The target is the bromodomain of Drosophila melanogaster nucleosome-remodeling factor subunit NURF301.

Target sequence: KLTSNDVEELKNLIKQMQLHKSAWPFMEPVDPKEAPDYYKVIKEPMDLKRMEIKLESNTYTKLSEFIGDMTKIFDNCRYYNPKESSFYKCAEALESYFVQKIKNF

Starting antibody Fv, with heavy (HC) and light (LC) chains each numbered sequentially: VH: QVQLVQSGAEVKKPGASVKVSCKASGYTSTHYLINWMRQAPGQGLEWMGWILVKYGPTTYADKFQGRVTFTLDTSISTAYMELSRLRSDDTAVYYCARQLLYRQYLDYWGQGTLVTVSS VL: DVVMTQSPLSLPVTLGQPASISCRSSQSLLGITGSNYLHWYLQKPGQSPQLLIYLASNRFSGVPDRFSGSGSGTDFTLKISRVEAEDVGVYYCMQTYSEPYTFGQGTKLEIK

Predicted structure:
Amino acid sequence: KLTSNDVEELKNLIKQMQLHKSAWPFMEPVDPKEAPDYYKVIKEPMDLKRMEIKLESNTYTKLSEFIGDMTKIFDNCRYYNPKESSFYKCAEALESYFVQKIKNF
Amino acid sequence: QVQLVQSGAEVKKPGASVKVSCKASGYTSTHYLINWMRQAPGQGLEWMGWILVKYGPTTYADKFQGRVTFTLDTSISTAYMELSRLRSDDTAVYYCARQLLYRQYLDYWGQGTLVTVSS
Amino acid sequence: DVVMTQSPLSLPVTLGQPASISCRSSQSLLGITGSNYLHWYLQKPGQSPQLLIYLASNRFSGVPDRFSGSGSGTDFTLKISRVEAEDVGVYYCMQTYSEPYTFGQGTKLEIK
């Protein structure tokens, strides 16, 4: 179960993630009007802004839900984008960063 | 509608720099890349790199690394490409083109800017 | 870098006849979703390139249905079922699987 201290630590983690040099693909939701092909194949979109909003509204009741949403960000990117693209490489780098941070949680 | 309008033709001497502008209009998204390409007279297209409009990260093709700089003025929805230490073989039409962040293709292109480098 | 090789480089065609352009990449452009990161552009005389086909087989908005794209992996084809005078220009394939993005050499289509 997430305590109020846990939620504050996760808010700080989201801010650290947003400042990472590889975070730029994941900052905001994909615009459905300008990327209809994206939503044909990505059924559970997620981004750092939406996760921040969910933290601020106390939507996460346990850590596994937070990790699940973060994993969606990286899995969606690797599914949608070619392996040799800058987008894919960003997912690899930011996920490595996340794993290191969440181990110390 | 979606429109990319580039600055006018330029004539430069070797060793100079040129700065080409690309003004975007007709859409509300700020999540897109501006890609830059060039086409020497009678030749094919060559990709130079891109800049992400909202957050500013750039990627440059290795051939141009160290000579090209992409910048933004977001207050006027304009991207810039500056190419320095010009040579005669930099004579080309330079194009900007839009790539929406989550699409892997260029949809709309600017009209092109002829840069002529001659002594 | 991914090398894109087009053939033919010059394509004279009689009005109303079909045309076919081949593009081959030095590596697979096929992603996990089944999308191929190969696109076709037409540069009409004196104009900037315009998108015809994206992700190998999808016609861009406003492109006539006489244009079609096919292929997967390393081999791709653009077909024009009946060539019209407005189809004159240079056709380029382009890959966006990896950076640098690269273009084929171009295929100049002319009415003979």

All structures and binding effects here were computed, and none has been tested experimentally.

The first variant changed HC Leu33 to Ala in CDR-H1 and, all told, was predicted to bind far more weakly than the starting design, which remained the incumbent. The leucine had only grazed target Phe87, yet with alanine the antibody could not be placed reliably. So slight a contact hardly explains the loss; the leucine may have supported the neighboring loops.

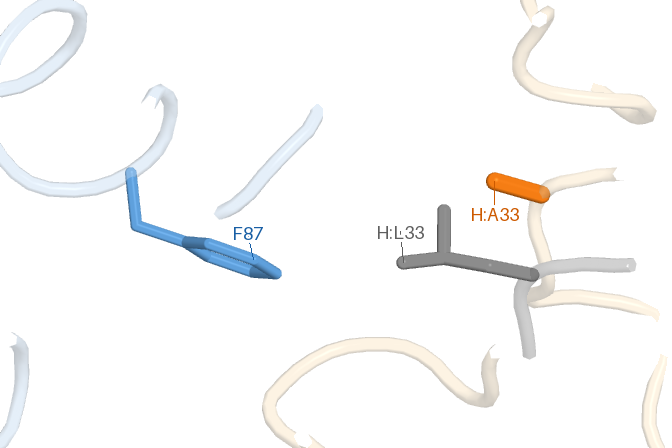
HC Leu33 to Ala beside target Phe87, with the old side chain in gray, the new in orange and the target in blue. Here and below, any dashes link polar atoms that lie close in one sampled model; the text goes by what most predictions agree on, which may be fewer bonds.

Predicted binding of the LC Gln27 to Leu variant underperformed the incumbent. This CDR-L1 glutamine had hydrogen-bonded to target Glu84, and its replacement left no dependable model of the complex. Leucine cannot donate a side-chain hydrogen bond, which probably made it a poor neighbor for the carboxylate.

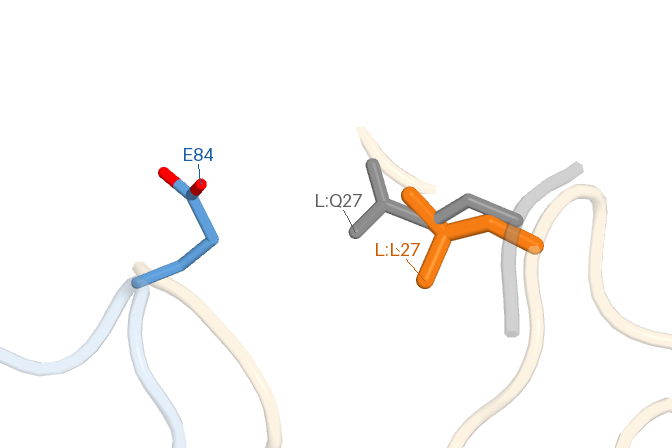
LC Gln27 to Leu beside target Glu84.

The modeled outcome of HC Leu101 to Val with LC Tyr37 to Pro was a large loss of binding. In CDR-H3 the leucine had rested against target Trp24 and Phe87, while the CDR-L1 tyrosine had touched target Pro82 and hydrogen-bonded to the Tyr80 backbone. No convincing bound arrangement emerged afterward. Valine has less reach, and proline lacks the hydroxyl and constrains the backbone, so either could have been responsible.

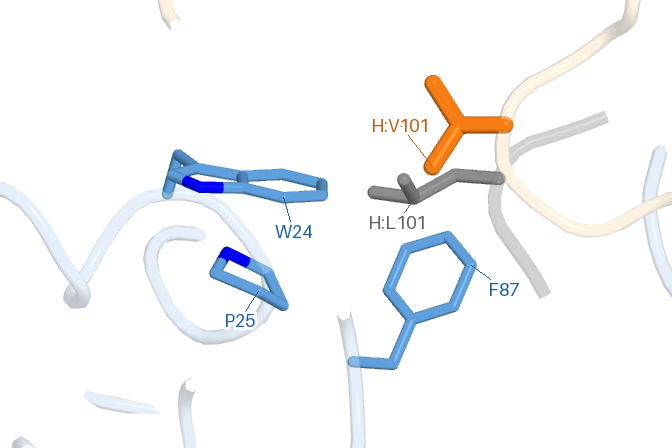
HC Leu101 to Val with target Trp24, Pro25 and Phe87.

The variant combining HC Leu100 to Ile and HC Gln104 to Tyr, both in CDR-H3, was predicted to bind far more strongly and became the incumbent. Isoleucine lay against target Glu34 as leucine had. Tyrosine kept the glutamine's hydrogen bond to target Asn81 and its contact with Pro82, and added packing against Asn81, Ser85 and Phe87. Nearby, HC Tyr102 gained packing with target Tyr80 and Phe87, although HC Leu101 lost target Trp24 and HC Arg103 lost target Pro36. A ring that covered more surface while preserving the polar bond is a plausible explanation, but neither substitution was tried alone.

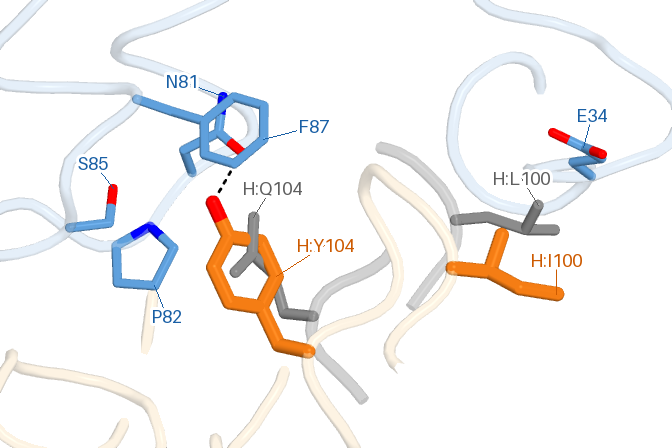
HC Gln104 to Tyr and HC Leu100 to Ile with target Glu34, Asn81, Pro82, Ser85 and Phe87.

With HC Tyr102 to Phe and LC Thr96 to Val, computed binding fell short of the incumbent. The CDR-H3 phenylalanine stayed against target Val30 and Phe87 and kept a backbone hydrogen bond to Tyr80, but without a hydroxyl it lost the bond to the target Pro25 backbone. In CDR-L3, valine only brushed target Pro82, as threonine had. Removing either hydroxyl may have mattered, and a new salt bridge from HC Arg103 to target Asp37 did not compensate.

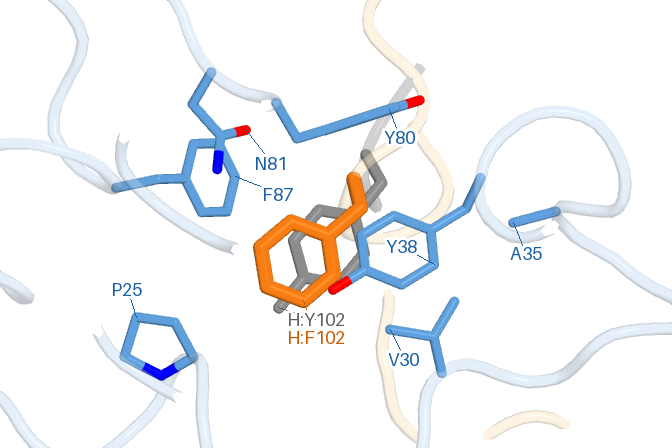
HC Tyr102 to Phe among target Pro25, Val30, Ala35, Tyr38, Tyr80, Asn81 and Phe87.

The predicted result of LC Thr96 to Leu was a large drop in binding. Both residues made only marginal contact with target Pro82, though neighboring LC Tyr97 lost its packing against target Glu84. The contacts account for little here. Perhaps the small polar threonine helped shape CDR-L3, which would also fit the valine result.

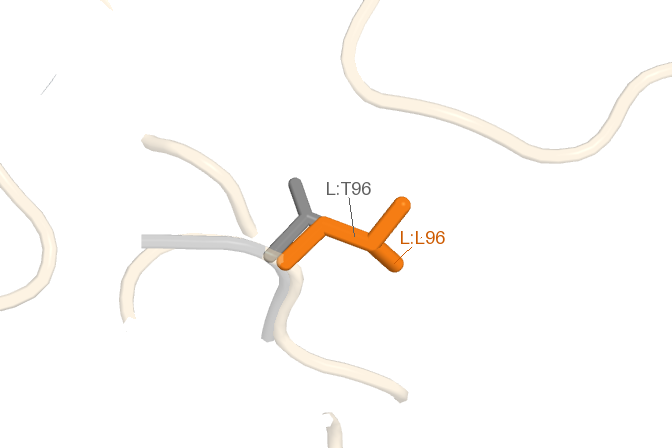
LC Thr96 to Leu, with no target residue near enough to be drawn.

All told, the LC Ser98 to Arg variant was expected to bind far more weakly. Arginine still touched target Glu84 but lost the serine's hydrogen bond and formed no salt bridge. LC Gln27 and LC Tyr97 also lost their contacts with that glutamate, and HC Tyr104 lost target Phe87. Despite its complementary charge, arginine was probably too bulky for this part of CDR-L3.

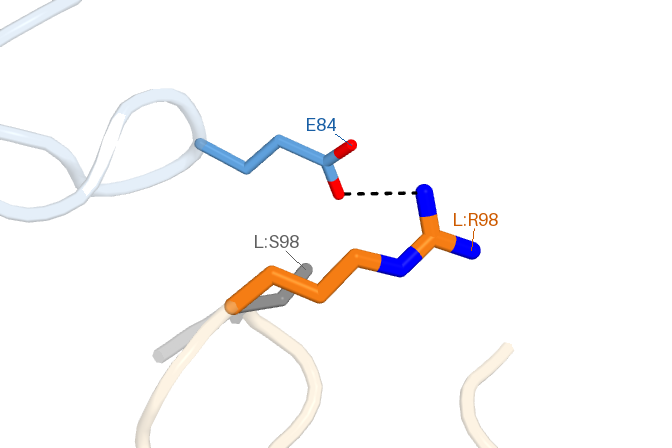
LC Ser98 to Arg beside target Glu84.

For HC Trp50 to Leu with HC Tyr104 to Phe, predicted binding trailed the incumbent by a wide margin. The CDR-H2 tryptophan had lain against target Trp24 and Ser86, and the tyrosine had hydrogen-bonded to target Asn81 while covering Pro82, Ser85 and Phe87. The altered antibody had no trustworthy position on the target. Losing the broad indole surface, the tyrosine hydroxyl or both could explain the decline.

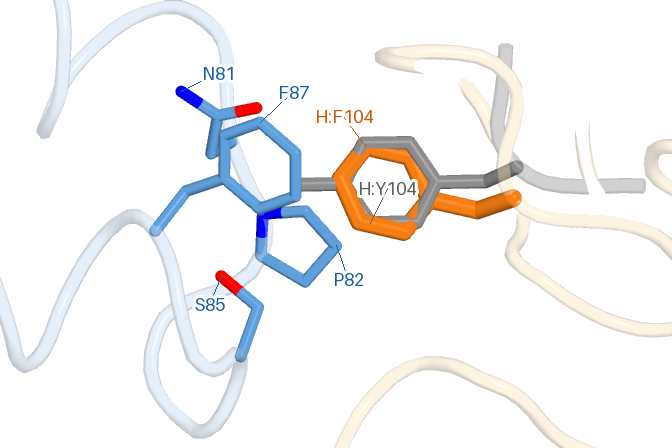
HC Tyr104 to Phe with target Asn81, Pro82, Ser85 and Phe87.

The modeled outcome of LC Ser35 to Arg was an improvement in binding, and the substitution was carried forward. The CDR-L1 serine had made no consistent contact. Arginine formed a salt bridge with target Asp37 and both hydrogen-bonded to and lay against Tyr80, suggesting that a longer polar side chain could reach partners that serine could not.

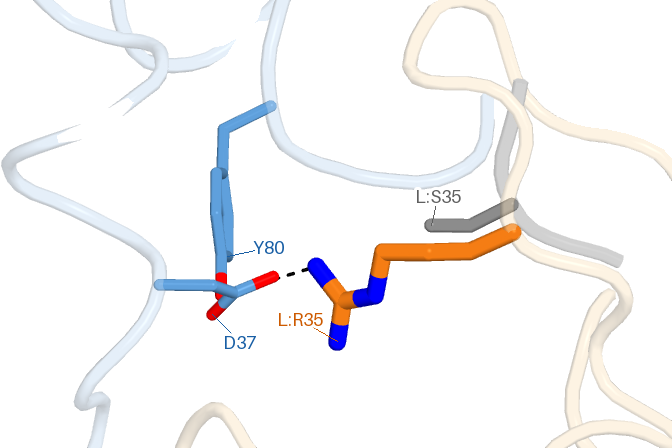
LC Ser35 to Arg with target Asp37 and Tyr80.

Overall, the LC Tyr97 to Leu variant was predicted to bind more weakly. The CDR-L3 tyrosine had spanned target Pro82 and Glu84, whereas leucine reached only Pro82. The hydrogen bond from LC Gln27 to target Glu84 and the salt bridge from LC Arg35 to target Asp37 also disappeared, so the ring may have helped seat the light chain.

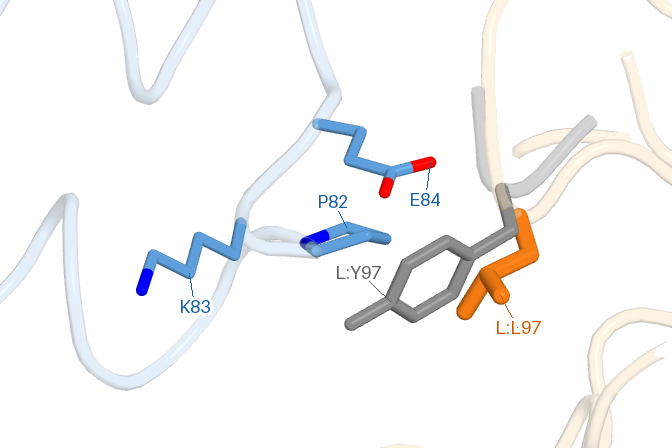
LC Tyr97 to Leu with target Pro82, Lys83 and Glu84.

Computed binding of the HC Arg103 to Pro variant underperformed the incumbent. This CDR-H3 arginine had hydrogen-bonded to the backbone of target Lys33 and Glu34, while proline, which has no donor, merely skimmed Glu34. Adjacent HC Tyr102 gained contact with target Asn81 but lost its bond to the Pro25 backbone. Proline probably offered too little surface to replace the lost bonds and may also have strained the loop.

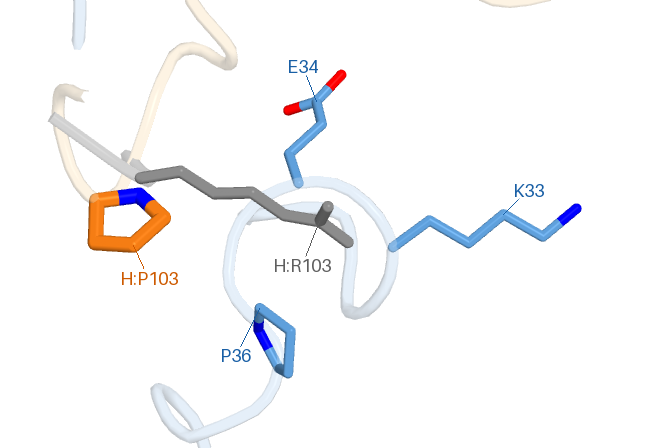
HC Arg103 to Pro with target Lys33, Glu34 and Pro36.

The predicted effect of HC His31 to Arg with HC Leu52 to Glu was a gain in binding, making this variant the incumbent. In CDR-H1, histidine had scarcely reached target Glu28 and Glu34. Arginine packed against both, formed salt bridges with both and added a hydrogen bond from its own backbone to Glu34. In CDR-H2, glutamate rested on target Trp24 as leucine had. HC Tyr102 also picked up target Asn81, and HC Arg103 regained target Pro36. The new charge pairs offer a plausible explanation, although the two substitutions were not separated.

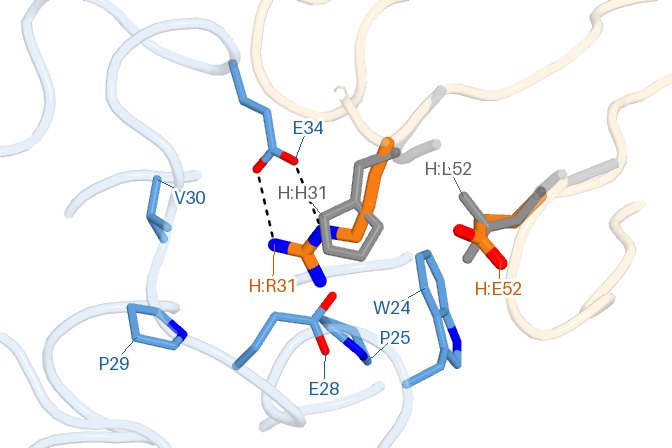
HC His31 to Arg and HC Leu52 to Glu with target Trp24, Pro25, Glu28, Pro29, Val30 and Glu34.

On balance, the HC Glu52 to Lys variant was expected to bind more weakly. Lysine kept the contact with target Trp24, but HC Lys54 lost its salt bridge to target Glu28, HC Tyr55 came away from target Trp24, and HC Arg31 lost its backbone bond to target Glu34. Another positive charge near HC Lys54 may have unsettled these loops, outweighing renewed packing between HC Tyr104 and target Asn81.

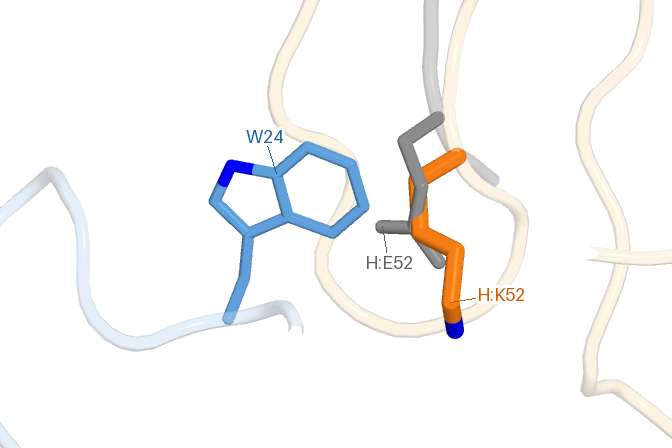
HC Glu52 to Lys beside target Trp24.

With LC Arg35 to Asn and LC Glu99 to Asp, modeled binding paralleled the incumbent, which was retained. Asparagine replaced the salt bridge to target Asp37 with a hydrogen bond and gave up the Tyr80 contacts. In CDR-L3, aspartate kept the hydrogen bond to target Ser86 and added one between its backbone and that of target Glu84. On this variant alone, the two changes could have been either neutral or offsetting.

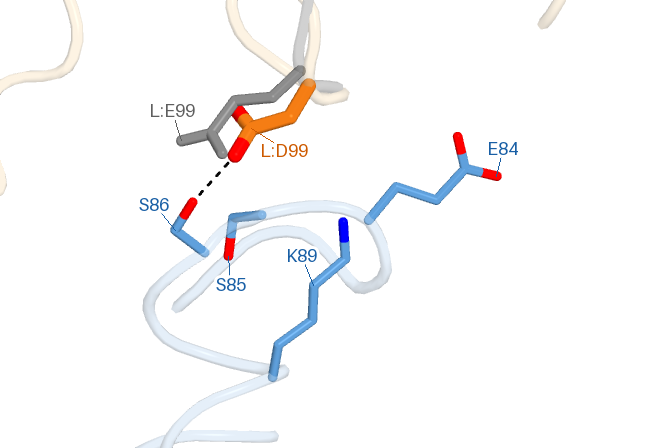
LC Glu99 to Asp with target Glu84, Ser85, Ser86 and Lys89.

The predicted outcome of LC Glu99 to Asp alone was essentially no change in binding, and the incumbent stayed. The bond to target Ser86 persisted, and the backbone bond to Glu84 appeared again without evident benefit. This suggests that aspartate had not been masking a loss in the paired variant, and that asparagine served about as well as arginine at LC position 35, perhaps because both reached target Asp37.

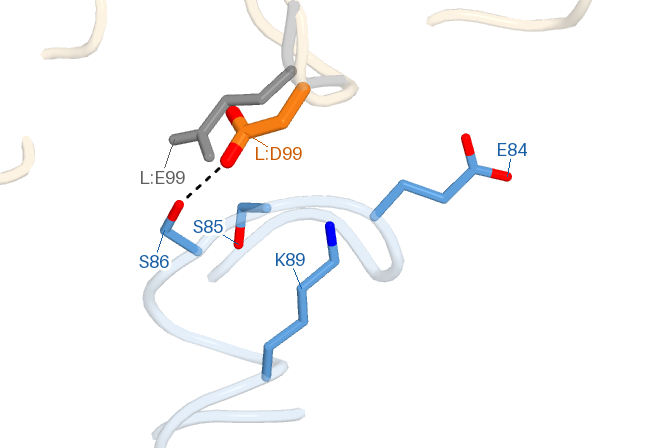
LC Glu99 to Asp beside target Glu84, Ser85, Ser86 and Lys89.

All told, the variant with HC Arg103 to Phe and LC Tyr97 to Lys was predicted to bind about as strongly as the incumbent, and neither substitution was kept. Phenylalanine traded a hydrogen bond to the target Lys33 backbone for packing along Lys33, Glu34, Ala35 and Pro36. Lysine held on to target Pro82 but not Glu84. Elsewhere, HC Thr59 gained a hydrogen bond to target Ser86, while HC Tyr102 lost its bond to target Pro25, and LC Gln27 and LC Ser98 lost theirs to target Glu84. The broader packing may have balanced these losses, but the individual effects are unknown.

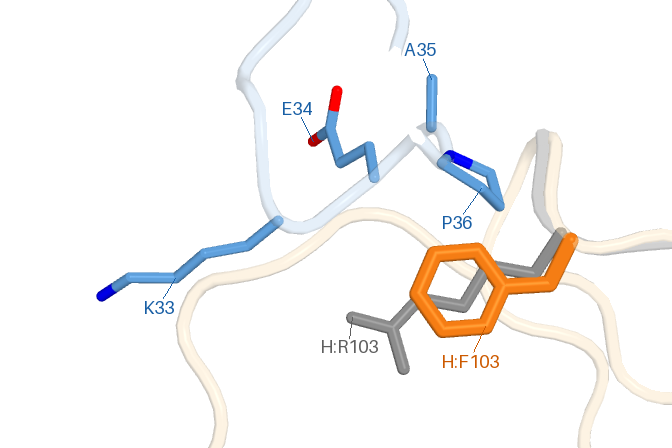
HC Arg103 to Phe with target Lys33, Glu34, Ala35 and Pro36.

The best design overall carried HC His31 to Arg, HC Leu52 to Glu, HC Leu100 to Ile, HC Gln104 to Tyr and LC Ser35 to Arg. It was predicted to bind far more strongly than the starting design, and its interface was modeled with confidence.

Final sequence: VH: QVQLVQSGAEVKKPGASVKVSCKASGYTSTRYLINWMRQAPGQGLEWMGWIEVKYGPTTYADKFQGRVTFTLDTSISTAYMELSRLRSDDTAVYYCARQILYRYYLDYWGQGTLVTVSS VL: DVVMTQSPLSLPVTLGQPASISCRSSQSLLGITGRNYLHWYLQKPGQSPQLLIYLASNRFSGVPDRFSGSGSGTDFTLKISRVEAEDVGVYYCMQTYSEPYTFGQGTKLEIK

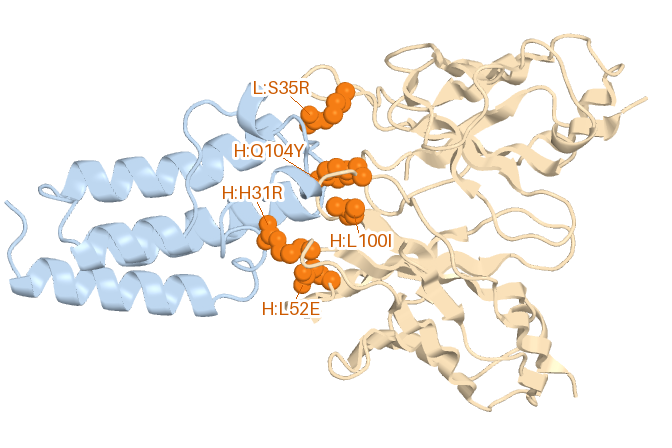
The whole final complex, with the target in pale blue, the antibody in pale orange and the side chains that differ from the start as orange spheres.

Against this target, the predictions favor a CDR-H3 that combines aromatic packing with hydrogen bonding: HC Tyr102 reaching the target Pro25 backbone, and HC Tyr104 bonding to target Asn81 while covering Pro82 and Phe87. They also favor keeping large hydrophobic side chains, HC Trp50 and HC Leu101, against target Trp24, although all four positions were changed only in paired substitutions. Acidic target residues appear best met by donors that can reach them, such as HC Arg31 for target Glu28 and Glu34, and arginine or asparagine at LC position 35 for target Asp37. Around target Glu84, fit seems to count for more than charge, with LC Gln27, LC Tyr97 and the small LC Ser98 preferred. Either acidic residue is tolerated at LC position 99. The predictions argue against added bulk at LC positions 96 and 98, leucine at LC positions 27 and 97, proline at HC position 103, lysine at HC position 52, and trimming HC Leu33 to Ala, however little that leucine touches the target.